# Mutating a minibinder against a Leptospiraceae STAS domain

The surface this binder covers is mostly helical, with a short loop along one side. It belongs to a STAS domain-containing protein from a Leptospiraceae bacterium, and it mixes small and hydrophobic side chains with positively charged arginine and lysine. The binder, a 94-residue miniprotein, lays its β-strands across it.

Target sequence: MAINNLKVDEFEVETTLNKSVLELKFRGSIHAANPEEFMQPFFDDIINEALSRKLSLKCDFVELEYMNSASIPPLIHLLRQLAENEINGDFIYDSSRKVQTASFRALDVIARKSDYTNVKGV

Starting binder sequence: NSDASNKEFIDKLEAAINKLERILEDGDEDPYFDGEIPSGNGEEYILIIVEKDDYGVLEEDRSGGKPNIEYKEFKNLKELVEYLKKLLEKLKQQ

This is the structural model for those sequences.
Amino acid sequence: MAINNLKVDEFEVETTLNKSVLELKFRGSIHAANPEEFMQPFFDDIINEALSRKLSLKCDFVELEYMNSASIPPLIHLLRQLAENEINGDFIYDSSRKVQTASFRALDVIARKSDYTNVKGV
Amino acid sequence: NSDASNKEFIDKLEAAINKLERILEDGDEDPYFDGEIPSGNGEEYILIIVEKDDYGVLEEDRSGGKPNIEYKEFKNLKELVEYLKKLLEKLKQQ
């Protein structure tokens, strides 16, 4: 059974299962003041599903136009959960979007502390 | 009432600096600190990330109509604290 997608205002995450990889494709923009309120429960569900089905995770941010800095802590928490549960997780983003480079550098610093997590600009 | 929300922003940054100074004085080999400091009007945000050998400050400013996000990295905790103190002084003068 497919995990539910997330949609809040103009922000959405499409979930797709491709063999043993759970793909999350992020689109739109995140402007919410407290995005953890919808991001955290969604990521908890993703982690539980990946554990129960022994999946790896791919988070594709290439089509995400903007995310505010309040969105960084829930993503850091996701990276830490992936590492703690030994779930392979790859974040990819569009490195040509200069407004996002700083945010993904911060995420990369966290991800590189584990062999299970990776952040890569494309 | 920008003065009241700016005071809370400044107070939170000052509190974070005080905690980081105590960590620095303690000489912790593996310091750890996460600090989220949103401004009251939602146009500014500071995120402090200290974990082991990584010392960073992420700053967002949306007040100019086009969001600007910067991540500044420091080679040690002392330099990060000195930067935050300069930032605090700049905010107090506004």
């Amino acid at each position: 059974m497919a995990i539910n997608n997330l949609k809040v205002d103009e922000f959405e995450v499409e979930t797709t299962l491709n063999k043993s990889v759970l793909e999350l494709k992020f689109r739109g923009s995140i402007h919410a003041a407290n995005p953890e309120e919808f991001m955290q429960p969604f990521f908890d569900d993703i982690i539980n599903e990946a554990l129960s089905r022994k999946l790896s995770l791919k988070c594709d941010f290439v089509e995400l136009e903007y995310m505010n800095s309040a969105s960084i802590p829930p993503l850091i928490h996701l990276l830490r959960q992936l590492a703690e549960n030994e779930i392979n997780g790859d974040f990819i983003y569009d490195s040509s979007r200069k407004v996002q480079t700083a945010s993904f550098r911060a995420l990369d610093v966290i991800a590189r502390k584990s062999d299970y997590t990776n952040v890569k600009g494309v | 009432n920008s003065d009241a929300s700016n005071k809370e922003f400044i107070d939170k940054l000052e509190a974070a600096i005080n905690k980081l100074e105590r960590i620095l004085e303690d000489g912790d080999e593996d310091p750890y600190f996460d600090g989220e400091i949103p401004s009251g009007n939602g146009e500014e945000y500071i995120l402090i990330i200290v974990e082991k050998d990584d010392y960073g400050v992420l700053e967002e400013d949306r007040s100019g109509g086009k969001p600007n996000i910067e991540y500044k990295e420091f080679k040690n905790l002392k330099e990060l604290v000195e930067y935050l103190k300069k930032l605090l002084e700049k905010l107090k003068q506004q």

Every structure here is a computed model, and every binding outcome is a prediction rather than a measurement. Each mutant is built on the best design so far, called the reference, and compared with it. The starting binder is the first reference.

## Leu47 to Asn

The binder's Leu47, on strand 2, rests against the target's Ile72 and Pro73. With Asn here, the binder is predicted to bind far less avidly. The mutant has no reliable modelled placement, so its contacts cannot be read. A polar amide is probably a poor partner for these nonpolar side chains, and Leu47 stays.

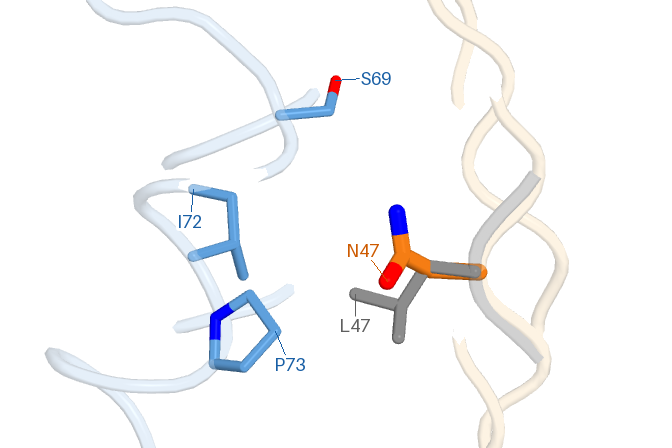
Leu47 to Asn near Ser69, Ile72 and Pro73, with the old side chain gray, the new one orange and the target's residues blue. The close-ups each come from a single predicted structure, whose polar contacts are dashed; the text follows the consensus of the predictions, so the two can differ.

## Leu58 to Tyr

Leu58, on strand 3 of the binder, touches the target's Ser69. Taken alone, the Tyr mutant is expected to bind much less tightly than the reference. No trustworthy complex emerges, perhaps because the large, rigid ring does not fit where leucine does. The mutation is dropped.

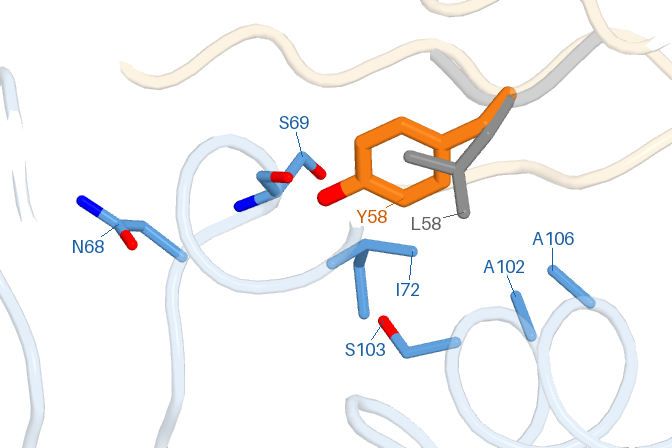
Leu58 to Tyr, with the target's Ser69, Ile72, Ala102 and Ala106.

## Glu51 to Met

The binder's Glu51, on strand 2, forms a salt bridge with the target's Arg80 and leans on its Lys113. Engineered into the reference, Met greatly loosens predicted binding and leaves the docking uncertain. Methionine has similar reach but is uncharged and hydrogen-bonds poorly, so Arg80 likely loses a polar partner. Glu51 is kept.

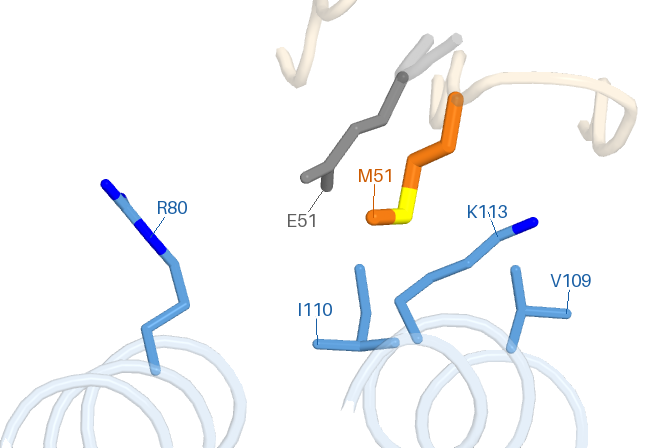
Glu51 to Met, with the target's Arg80, Val109, Ile110 and Lys113.

## Leu58 to Phe

This mutant replaces the binder's Leu58, which meets the target's Ser69, with a ring that has no hydroxyl. It is predicted to bind far less avidly than the reference and is set aside. Again the model finds no convincing arrangement. Since Phe fares like Tyr, the bulk of the ring is a likelier problem than the hydroxyl.

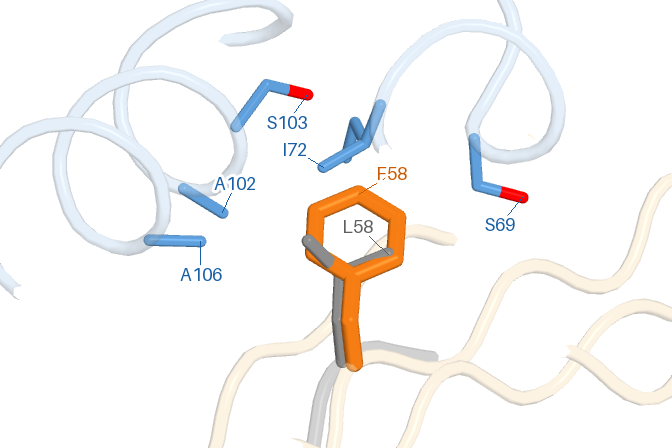
Leu58 to Phe beside the target's Ser69, Ile72, Ala102 and Ser103.

## Leu58 to Arg

Here the same binder leucine, next to the target's Ser69, becomes long, flexible and positive. Put simply, Arg is expected to make the binder stick much less tightly, and no dependable binding mode appears. Charge may add to the trouble, but all three replacements are larger than leucine, which suggests limited room. Leu58 remains.

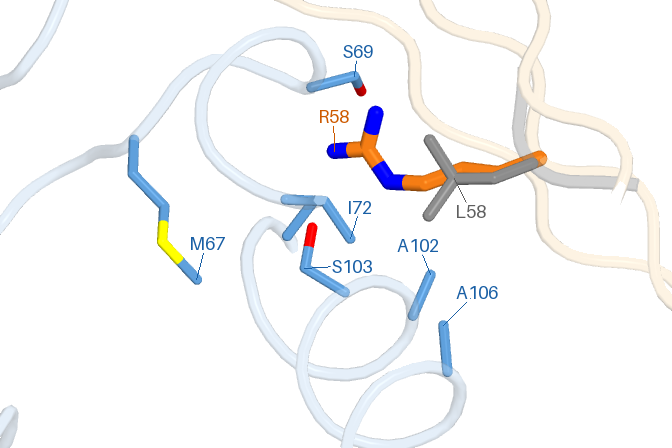
Leu58 to Arg among the target's Met67, Ser69, Ile72 and Ala106.

## Glu73 to Tyr

On strand 4, the binder's Glu73 makes a salt bridge with the target's Arg105. The calculations indicate that Tyr strongly disfavors complex formation, so it is not adopted. They cannot place this mutant with confidence. Tyrosine can stack against arginine, but that probably does not make up for the lost charge pairing.

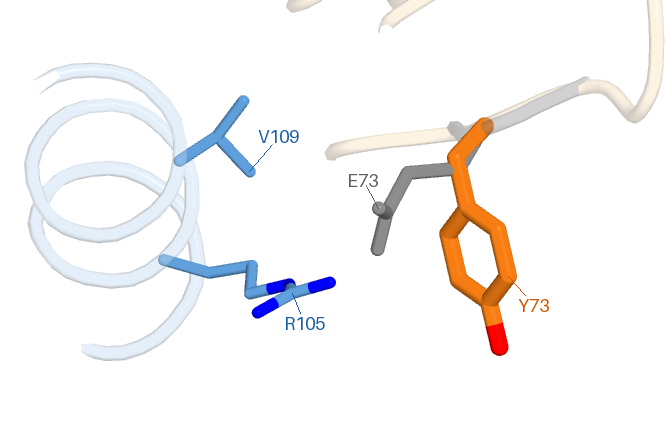
Glu73 to Tyr, with the target's Arg105 and Val109.

## Glu51 to Gln

Gln keeps the shape of the binder's Glu51, which pairs with the target's Arg80 and touches its Lys113, but removes the charge. With this mutation, the binder is predicted to bind about as before, and the reference is unchanged.

Gln51 hydrogen-bonds to Arg80 and still touches Lys113. The backbone of the binder's Lys52 gains a hydrogen bond to Lys113, and the binder's Ile69 shifts from the target's Tyr66 to its Ala102. Set beside Met, this suggests that a polar partner for Arg80 matters more than a full charge.

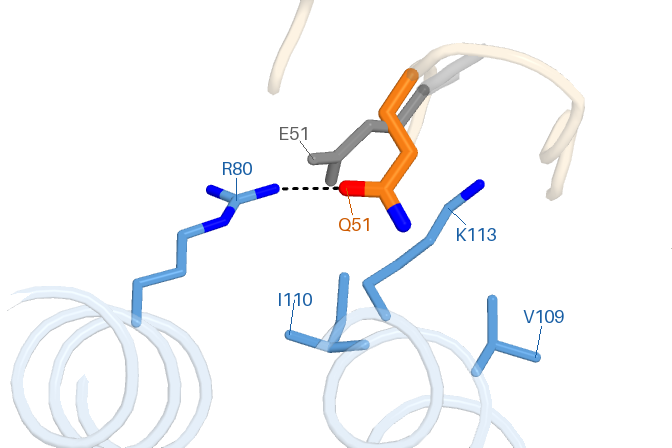
Glu51 to Gln near the target's Arg80, Ile110 and Lys113.

## Arg62 to His

Arg62, in a binder loop, hydrogen-bonds to the target's His31. Taken alone, the His mutant is expected to bind less tightly than the reference and is discarded.

His62 makes no lasting contact, probably because it lacks arginine's reach. The binder's Leu58, Ile69 and Glu73 also let go of the target's Ser69, Tyr66 and Arg105, respectively, so the effect extends beyond the loop.

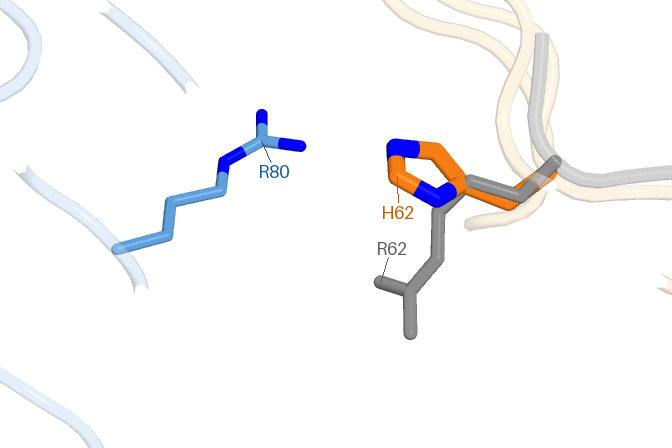
Arg62 to His, with the target's Arg80 drawn.

## Glu51 to Asp

Asp shortens the binder's Glu51 by one carbon, keeping the charge that pairs with the target's Arg80 beside its Lys113. Engineered into the reference, this mutation tightens predicted binding, and the mutant becomes the new reference.

Asp51 retains both interactions and adds a backbone hydrogen bond to Lys113. The binder's Leu58 gains the target's Ala102, while its Ile69 leaves the target's Tyr66. The shorter side chain may let the strand settle closer while still satisfying Arg80.

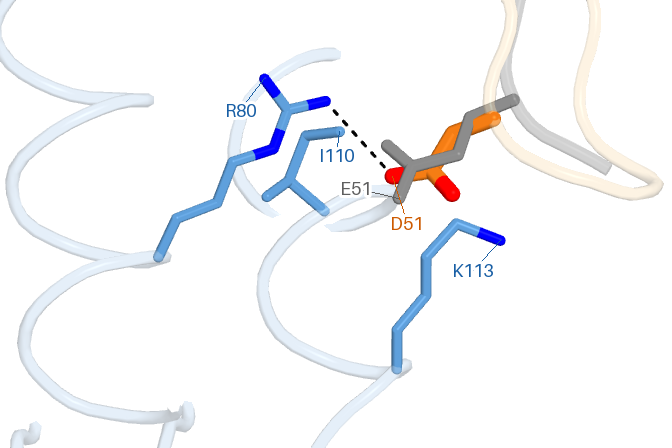
Glu51 to Asp, with the target's Arg80, Ile110 and Lys113.

## Asp53 to Val

In the current reference, the binder's loop residue Asp53 forms a salt bridge with the target's Lys113. The Val mutant is predicted to bind far less avidly and is not kept. It docks differently, with Val53 only grazing the target's Lys98 and Thr101. The acid may help anchor the binder, though valine could also distort the loop.

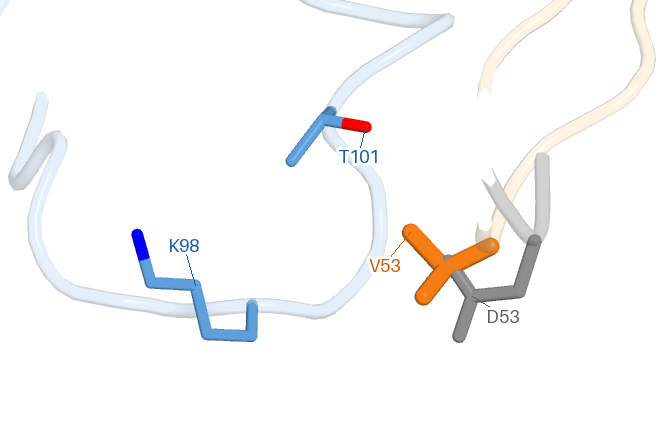
Asp53 to Val, with the target's Lys98 and Thr101.

## Glu60 to Phe

The binder's Glu60, on strand 3, hydrogen-bonds to the target's Tyr66 and to both the side chain and backbone of its Ser69, and lies against Asn68 and Ser69. Put simply, Phe should make the binder stick much less tightly, by the model's prediction. No credible complex forms, plausibly because a phenyl ring cannot replace those hydrogen bonds. Glu60 stays.

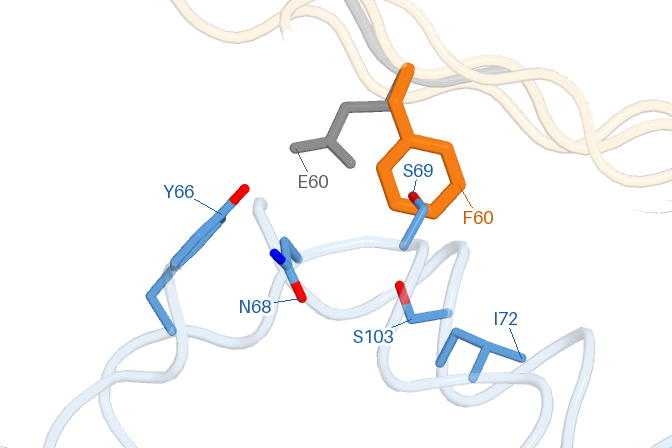
Glu60 to Phe near the target's Tyr66, Asn68 and Ser69.

## Pro67 to Ile

Pro67, in a binder loop, sits against the target's Tyr66. The calculations indicate that Ile favors complex formation, and this mutant takes over as the reference.

Ile67 keeps Tyr66 and also reaches the target's Val99. The binder's Leu58 trades the target's Ser69 for its Ile72, the binder's Ile69 meets the target's Ala102, and its Glu60 slips off the target's Asn68. Fuller hydrophobic packing is the likely benefit, although removing proline also frees the backbone.

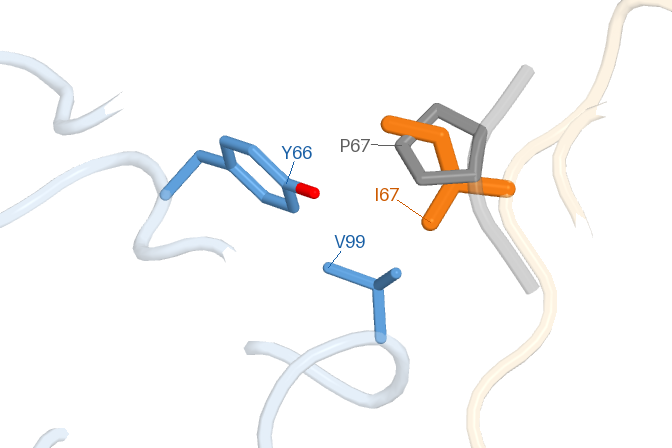
Pro67 to Ile, with the target's Tyr66 and Val99.

## Glu60 to Trp

The binder's Glu60 still hydrogen-bonds to the target's Tyr66 and Ser69. With Trp in its place, the binder is expected to bind far less avidly, and the mutation is dropped. Its position on the target is unresolved. The bulky indole can donate a hydrogen bond but probably cannot take over glutamate's role as an acceptor.

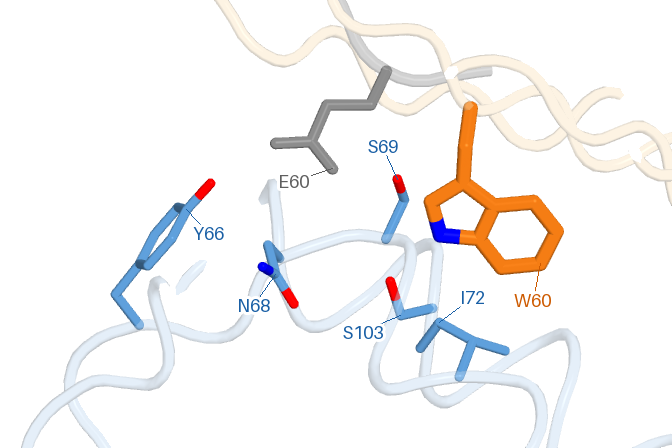
Glu60 to Trp beside the target's Tyr66, Ser69 and Ile72.

## Glu60 to Tyr

Tyr offers a hydroxyl in place of the binder's Glu60 carboxylate, the partner of the target's Tyr66 and Ser69. Taken alone, this mutant is predicted to bind much less tightly than the reference, so Glu60 remains. It too lacks a reliable docked structure. All three aromatics likely crowd the site and disrupt its hydrogen bonding.

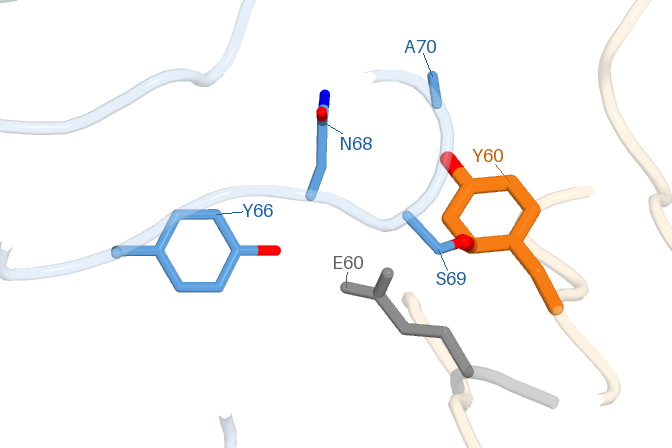
Glu60 to Tyr among the target's Tyr66, Asn68, Ser69 and Ala70.

## Tyr32 to Ile

The binder's Tyr32, on strand 1, hydrogen-bonds to the target's Arg80 in the starting design but only brushes it in the current reference. Engineered into that reference, Ile tightens predicted binding and is carried forward.

Ile32 also just skims Arg80, so the contacts do not explain the gain. Isoleucine's preference for β-strands may contribute.

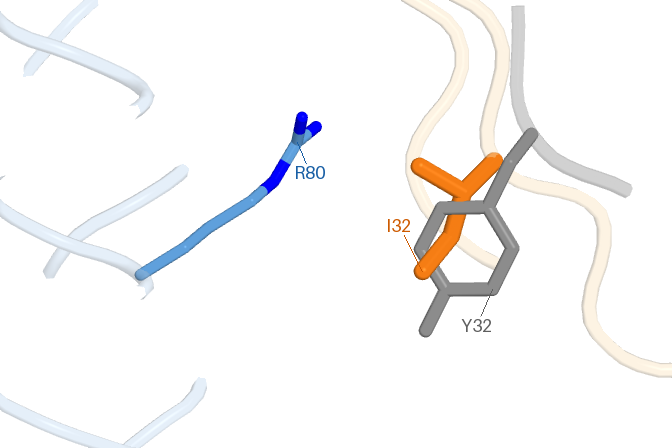
Tyr32 to Ile, with the target's Arg80.

## Glu70 to Leu

Glu70, on the binder's strand 4, makes only glancing contact with the target's Ala102. The Leu mutant is expected to bind less avidly than the reference and is set aside.

Leu70 has no consistent partner, and the binder's Tyr71 and Glu73 both lose the target's Arg105. The cost seems indirect, perhaps from a shift in the strand.

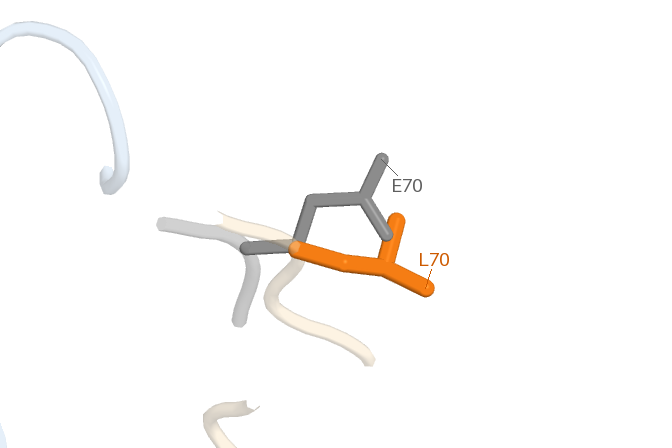
Glu70 to Leu, with no target residue near enough to draw.

## Ile67 to Tyr

The binder's Ile67 nestles against the target's Tyr66 and Val99. Put simply, Tyr is predicted to make the binder stick less tightly, so Ile67 is retained.

Tyr67 touches Val99 but not Tyr66. The binder's Arg62 gains a hydrogen bond to Tyr66, while its Leu58 loses the target's Ile72. Isoleucine seems to span this site better than either proline or the larger ring.

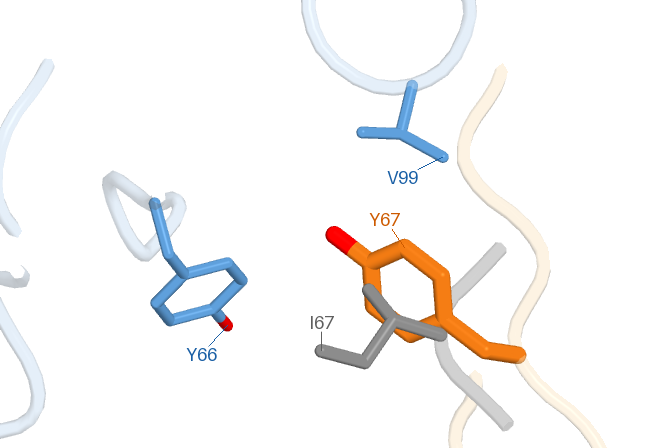
Ile67 to Tyr, with the target's Tyr66 and Val99.

## The resulting design

The best design combines Glu51 to Asp, Pro67 to Ile and Tyr32 to Ile. It is predicted to bind far better than the starting binder, and its interface is modelled with confidence.

Final binder sequence: NSDASNKEFIDKLEAAINKLERILEDGDEDPIFDGEIPSGNGEEYILIIVDKDDYGVLEEDRSGGKINIEYKEFKNLKELVEYLKKLLEKLKQQ

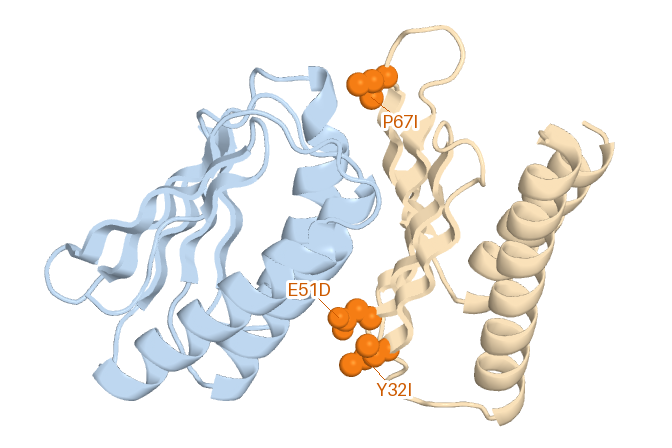
The whole final complex, with the target pale blue, the binder pale orange and the side chains that differ from the start as orange spheres.

## What this target wants from a binder

The predictions favor medium-sized aliphatic side chains over the target's nonpolar patches. The binder's Leu47 covers the target's Ile72 and Pro73, Leu58 meets Ile72 and Ala102, and Ile67 spans Tyr66 and Val99. The binder's Ile49, Ile69 and Tyr71 add packing, though none is tested by mutation.

They also favor acids facing the target's basic residues: the binder's Asp51 for Arg80, Asp53 for Lys113 and Glu73 for Arg105. At position 51, Asp is preferred, and neutral Gln does about as well as Glu. The binder's Glu60 supplies hydrogen bonds to the target's Tyr66 and Ser69. Arg62, Glu70 and Ile32 are favored over the alternatives tried, despite having little direct contact in the final model.

The predictions argue against a polar amide at binder position 47, larger side chains at 58, aromatic rings at 60 or 67, and hydrophobic replacements for the acids that pair with the target's arginines and lysine.